Helix Edits in a Minibinder Against an AsnC/Lrp Ligand-Binding Domain

The target is a transcription regulator AsnC/Lrp ligand binding domain-containing protein from a marine sediment metagenome.

Target sequence: MIGFILINAVPEYEHEIYIELLKISGVIEVHSLVGEYALIAKVEFQDVTELGEIILNKIKTMKGVLCTKTLLWAVRSEK

Starting binder sequence: MSREEFERRLGEAAYNEVRERRLGYDEVDEAVERQYRRERRRAGGRFRLTDEQLSEIAFRLAILLSRQQQ

Computed backbone of the complex, before any changes:
Amino acid sequence: MIGFILINAVPEYEHEIYIELLKISGVIEVHSLVGEYALIAKVEFQDVTELGEIILNKIKTMKGVLCTKTLLWAVRSEK
Amino acid sequence: MSREEFERRLGEAAYNEVRERRLGYDEVDEAVERQYRRERRRAGGRFRLTDEQLSEIAFRLAILLSRQQQ
Repeated sequence: MIGFILINAVPEYEHEIYIELLKISGVIEVHSLVGEYALIAKVEFQDVTELGEIILNKIKTMKGVLCTKTLLWAVRSEK
Repeated sequence: MSREEFERRLGEAAYNEVRERRLGYDEVDEAVERQYRRERRRAGGRFRLTDEQLSEIAFRLAILLSRQQQ
């Protein structure tokens, strides 16, 4: 399953957060953004529980991370 | 038409919806899904994209739209 996480961060920590995100198992890509969110991460996970653990235990615990928004609903049941 | 052409038209349709409805770039996943269902129907169901392929389109659109903001 693939999801995107928009990450709002304290500007001084953006580069460190970018580097640390790439070290997380399941994080495939990270890109800088312009506007409200500083970064977007492409994440591969097996289920919503694993995604929740990545967000809560690995991303939101990083120094400088303010909030996240998950763009995921393409997890889709489309047939 | 080819699969690549279908994907291009889908991306264009989703981009146009975001611009026309003034959606945020954090709403592109919804636009891609809506336009995928529409474009797939128009093509008679000939093209089935995986969640990964749809996610890639949405991911690239979010980055593009973010960087077009001033």

All structures and binding outcomes described here are computed; none has been measured.

1. The first candidate combines S55F, R60Y and S66F, all on helix 3 of the binder. According to the structural model, the three edits together decrease binding to the target. In the parent sequence, S55 touches target residues I2 and F4, R60 forms a salt bridge with target E29, and S66 sits against target L33 while hydrogen-bonding to the backbone of V34. The model cannot place the edited binder reliably, so no new contacts can be read. One plausible reason is that three bulky aromatic rings replace two small side chains and a charge partner, though the edits cannot be judged separately. The parent sequence stays.

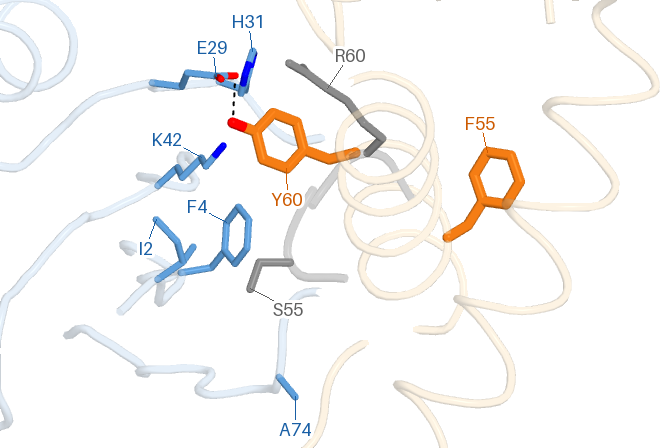
Close-up of R60Y and S55F near target residues I2, F4, E29 and K42, with the old side chains gray, the new ones orange and the target's residues blue. The close-ups each come from a single predicted structure, whose polar contacts are dashed; some don't hold up in repeat predictions, and the text doesn't count them.

2. The next candidate carries a single edit, A62V, in the middle of helix 3. The effect of A62V on binding is predicted to be favorable. In the parent sequence, A62 only grazes target I40, whereas V62 rests against both L33 and I40 of the target. The gain has a cost elsewhere: binder Y25 loses a hydrogen bond to the backbone of target Y37, A58 loses F4, and I63 loses I40. The likely reason for the net benefit is that valine offers more greasy surface to two greasy target residues. V62 is carried forward into the parent sequence.

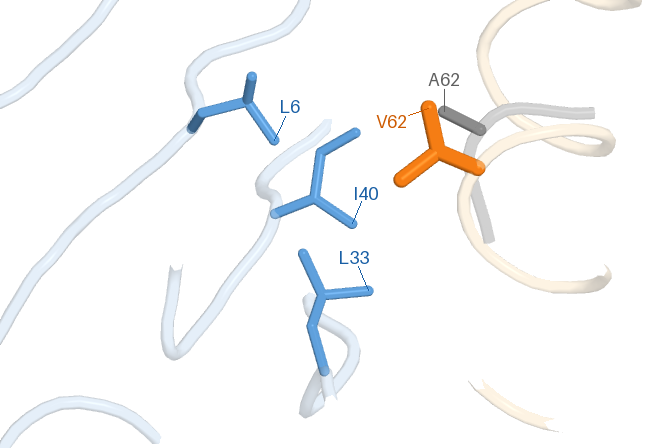
Close-up of A62V near target residues L6, L33 and I40.

3. Three polar positions change together: E33T on helix 2, with D51N and E56S on helix 3. The combined substitution is predicted to reduce affinity for the target. T33 still touches target W73, as E33 does, and N51 keeps its contact with W73 while adding a hydrogen bond to it. Binder E30 even gains a salt bridge with target R76. At position 56, however, E56 gives up its salt bridge with target K42, and S56 makes only a faint contact with F4. Losing all polar contact with K42 may explain the decline, but the grouping leaves this unproven. The parent sequence is unchanged.

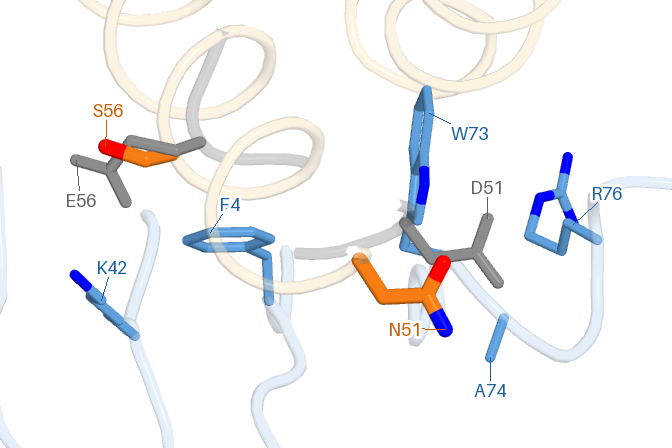
Close-up of D51N and E56S near target residues F4, K42, W73 and R76.

4. This candidate tests E56N alone, on helix 3. Looking at this edit, the predicted call is that it does essentially nothing to binding. E56 in the parent sequence pairs with target K42 but also lies near target E29, which carries the same negative charge. N56 is uncharged and hydrogen-bonds to K42 instead. A plausible reading is that the weaker attraction to K42 is offset by relief from the repulsion near E29. The edit is not kept.

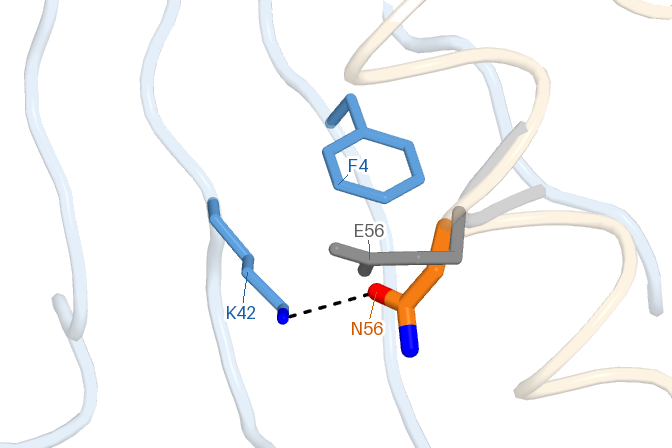
Close-up of E56N near target residues F4 and K42.

5. The same position receives a shorter acid in E56D. Predicted affinity for the E56D variant stays about the same. D56 keeps the salt bridge with target K42 that E56 makes, and the like-charge proximity to target E29 is no longer seen. Since aspartate carries the same negative charge as glutamate, a similar result is reasonable. E56 remains in the parent sequence.

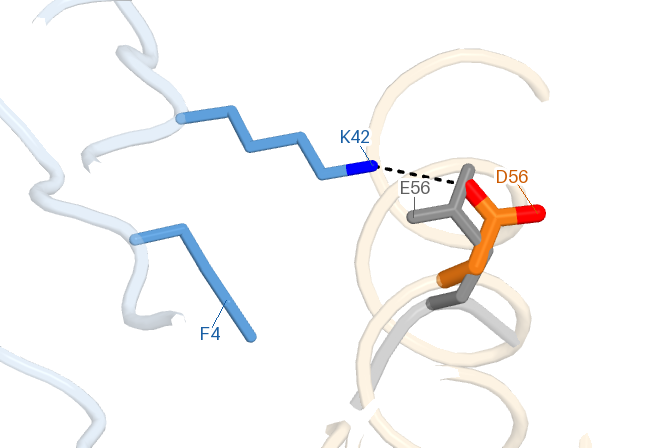
Close-up of E56D near target residues F4 and K42.

6. S55D, F59L and V62M are introduced together along helix 3. With these edits, the binder may well bind the target far less avidly, according to the prediction. In the parent sequence, S55 touches target F4 and W73, F59 reaches F4, E29, H31, I40 and K42, and V62 rests on L33 and I40. None of these contacts can be confirmed in the candidate, because its placement on the target is uncertain. The edits put a charge beside greasy residues and remove an aromatic ring, either of which could contribute, but the combination does not show which matters most. The parent sequence stands.

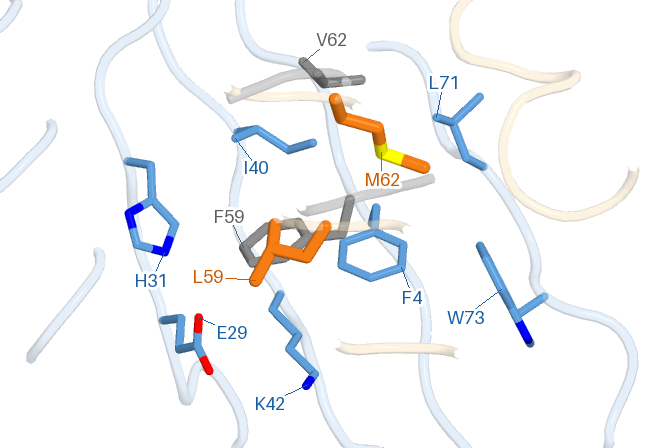
Close-up of F59L and V62M near target residues F4, E29, H31, I40 and K42.

7. F59M changes the central phenylalanine of helix 3 on its own. According to the structural model, F59M decreases binding to the target. M59 retains contact with target F4, E29, I40 and K42 but loses H31, while binder D29 gains a contact with L71. Methionine is greasy and fairly large but not aromatic, so the result suggests that the ring itself is worth keeping here. F59 stays in the parent sequence.

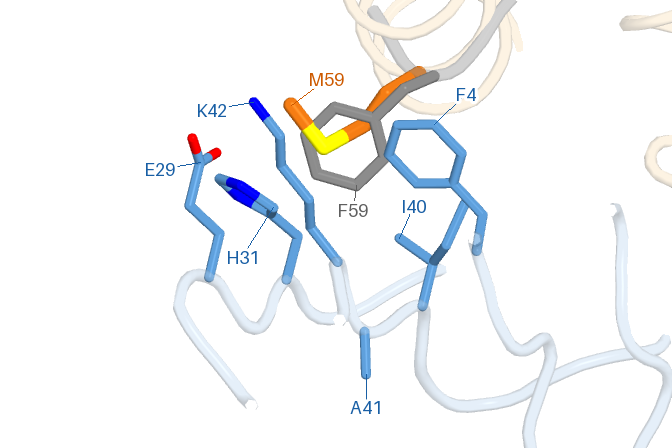
Close-up of F59M near target residues F4, E29, H31, I40 and K42.

8. E52D shortens an acidic side chain near the start of helix 3. The effect of E52D on binding is predicted to be favorable. E52 makes only slight contact with target M1 and I2, whereas D52 sits firmly against both and hydrogen-bonds to the backbone of I2. The charge is unchanged, so the improvement probably comes from the shorter side chain fitting this site better. D52 joins the parent sequence.

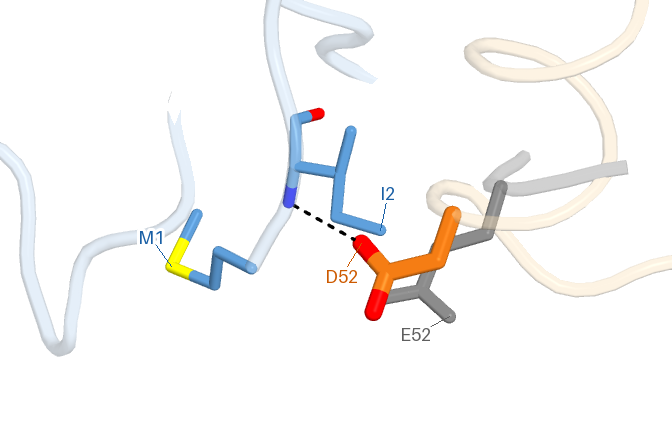
Close-up of E52D near target residues M1 and I2.

9. R40E on helix 2 is combined with S55N and S66H on helix 3. The triple substitution is predicted to reduce affinity for the target sharply. Residue 40 has no steady target contact before or after. N55 keeps a hydrogen bond to the backbone of target I2, adds one to W73, and touches L72 and W73 instead of I2. H66 still touches L33, adds V34, and hydrogen-bonds to the backbones of S32 and V34. Elsewhere, Y25 loses its backbone hydrogen bond to E36 and its contact with Y37, and D29 loses W73. These mixed changes do not explain so large a drop. The parent sequence is retained.

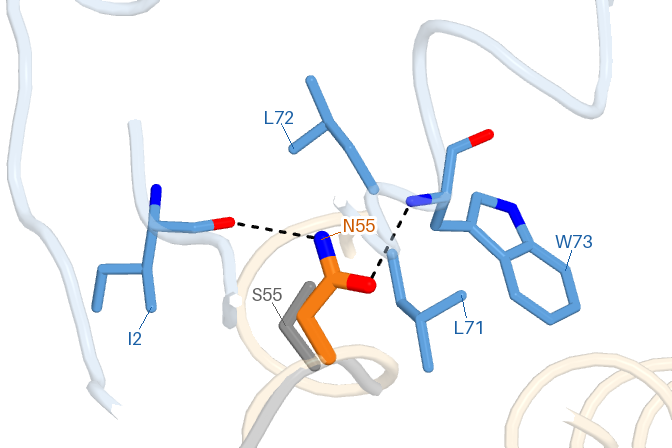
Close-up of S55N near target residues I2, L71, L72 and W73.

10. N16D adds a negative charge on helix 1. On examination of this edit, the predicted call is no real change in binding. Neither N16 nor D16 makes a steady contact with the target, which fits the flat outcome. N16 stays in the parent sequence.

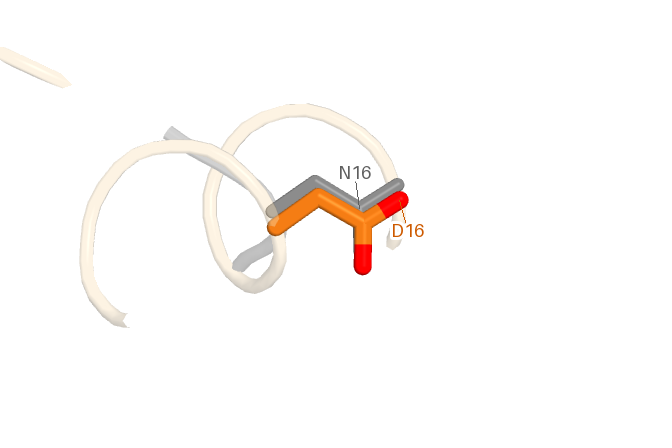
Close-up of N16D, with no target residue close enough to be drawn.

11. L54V, F59W and S66N are made together on helix 3. Predicted affinity for this variant goes down by a large margin. In the parent sequence, L54 touches target W73, F59 covers F4, E29, H31, I40 and K42, and S66 touches L33 and hydrogen-bonds to the backbone of V34. The candidate has no dependable placement, so the fate of these contacts is unknown. Tryptophan is aromatic but larger than phenylalanine, and may be too big for this site; the other two edits could equally be involved. The parent sequence is kept.

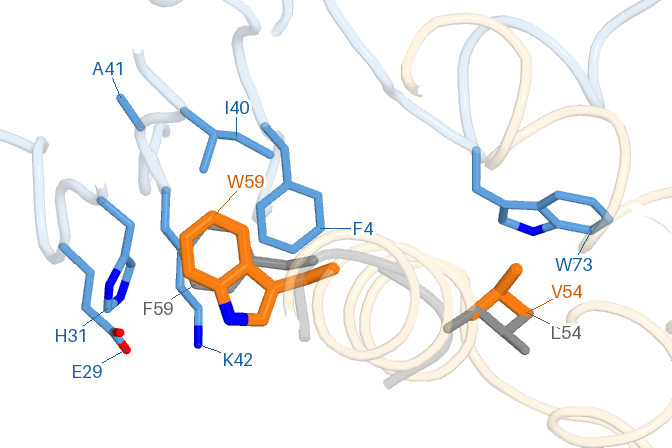
Close-up of F59W and L54V near target residues F4, H31, I40, K42 and W73.

12. E33Q on helix 2 is joined by D52Q and A58R on helix 3. With these edits, the binder is predicted to bind the target much less avidly. In the parent sequence, E33 hydrogen-bonds to target W73, D52 touches M1 and I2 and hydrogen-bonds to the backbone of I2, and A58 lies against F4. The edited complex is not modelled with confidence. A long, charged arginine in place of a small alanine beside F4 is a likely burden, although the loss of two acids may matter too. None of the edits is adopted.

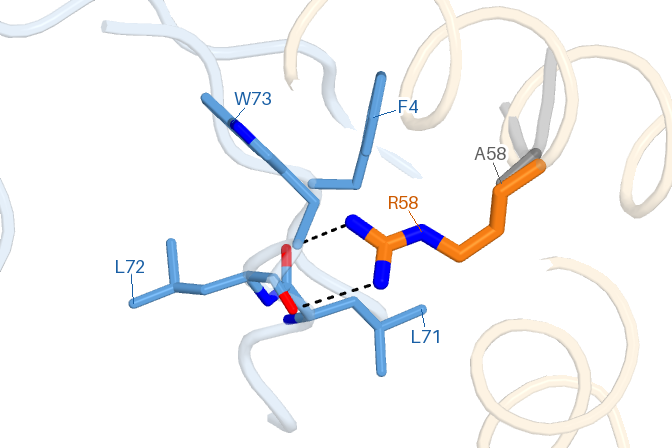
Close-up of A58R near target residues F4, L71, L72 and W73.

13. S2T in the binder's opening loop is combined with S55T and Q69N on helix 3. According to the structural model, the three edits together increase binding to the target. Residue 2 has no steady target contact in either form. S55 gives up its hydrogen bond to the backbone of target I2, but T55 touches G3 and F4 as well as I2. N69 makes a clearer contact with V34 than Q69 does, and binder V62 gains F4. Threonine's extra methyl group may help at position 55, though the gain belongs to the set. All three edits enter the parent sequence.

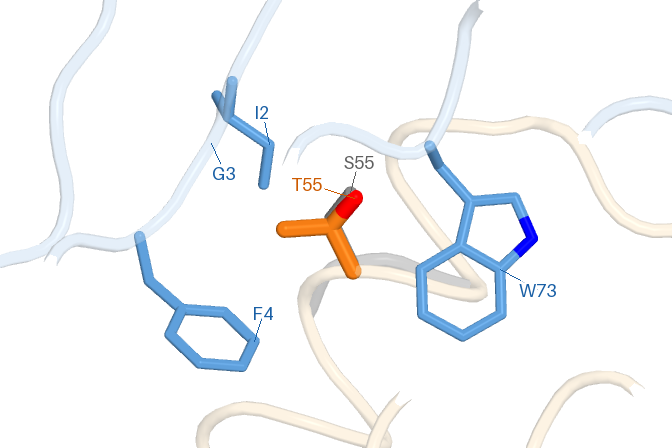
Close-up of S55T near target residues I2, G3, F4 and W73.

14. E56D, F59L and S66E are placed together on helix 3. The effect of this combination on binding is predicted to be strongly detrimental. The parent sequence uses E56 to pair with target K42, F59 to cover F4, E29, H31, I40 and K42, and S66 to touch L33 and hydrogen-bond to the backbone of V34. The candidate's position on the target is not trustworthy enough to show what replaces them. Because E56D alone is neutral in an earlier parent sequence, suspicion falls on losing the ring at 59, adding a charge at 66, or both. The parent sequence remains.

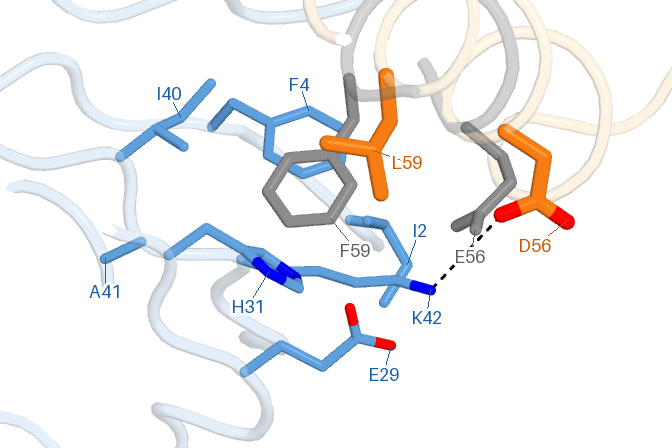
Close-up of F59L and E56D near target residues F4, E29, H31, I40 and K42.

15. E12Q removes a negative charge from helix 1. The E12Q substitution is predicted to be nearly neutral with respect to affinity for the target. Neither side chain has a steady target contact, so little effect is expected. E12 is retained.

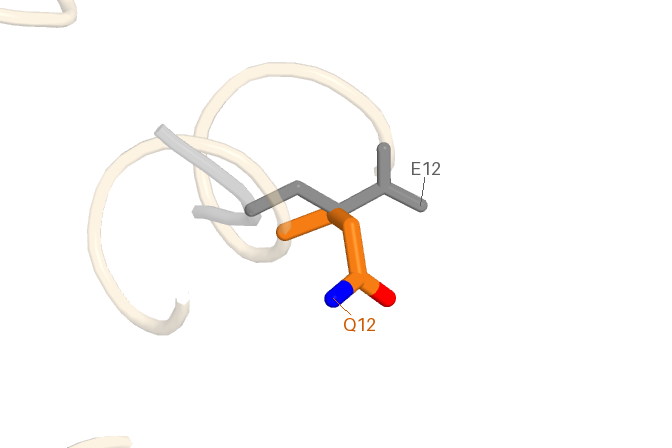
Close-up of E12Q, with no target residue close enough to be drawn.

16. E56D is tried again by itself, now in the improved parent sequence. Looking at this edit once more, the predicted call is again little or no change in binding. D56 preserves the salt bridge with target K42, as E56 does, and the similar charge plausibly accounts for the similar result. E56 stays.

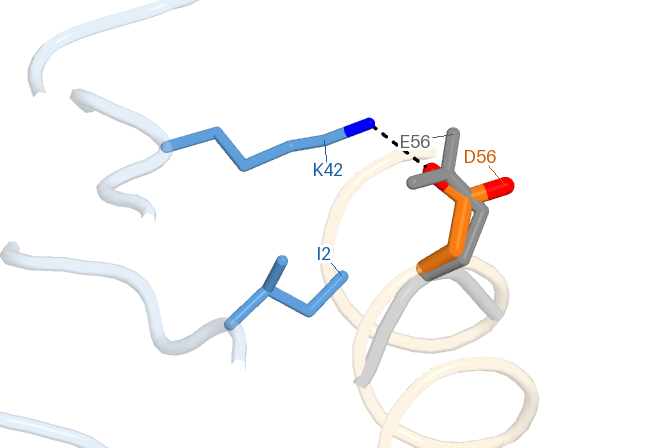
Close-up of E56D near target residues I2 and K42.

The overall best is the candidate from trial 13, which carries T2, D52, T55, V62 and N69. It is predicted to bind far better than the starting design, with a confidently modelled interface.

Final binder sequence: MTREEFERRLGEAAYNEVRERRLGYDEVDEAVERQYRRERRRAGGRFRLTDDQLTEIAFRLVILLSRQNQ

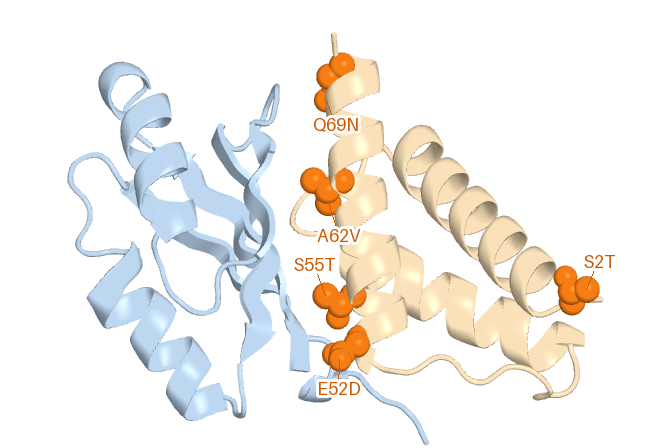
The whole final complex, with the target pale blue, the binder pale orange, and the side chains that differ from the start shown as orange spheres.

What this target wants from a binder, as far as the predictions show, is a helix with a greasy center and well-placed polar groups around it. Position 59 favors phenylalanine, which reaches target F4, E29, H31, I40 and K42. Methionine alone is worse there, and leucine and tryptophan appear only in groups that fare far worse. Position 62 favors valine over alanine against L33 and I40; methionine is tested only in a losing group.

Position 52 favors a short acid, aspartate, beside M1 and I2. Position 56 needs a polar partner for K42, and glutamate, aspartate and asparagine perform alike. Serine there belongs to a losing group, so its own effect is uncertain.

Small side chains look safest at 55, 58 and 66. Threonine at 55 comes with a winning group, while phenylalanine, aspartate and asparagine come with losing ones. Arginine at 58, and phenylalanine, histidine, asparagine and glutamate at 66, also appear only in losing groups, so caution is warranted rather than certainty. Positions 12 and 16, away from the target, offer little to gain from the edits tried. The predictions favor keeping the ring at 59, filling greasy gaps modestly, and avoiding bulk or new charge where the helix lies close to the target.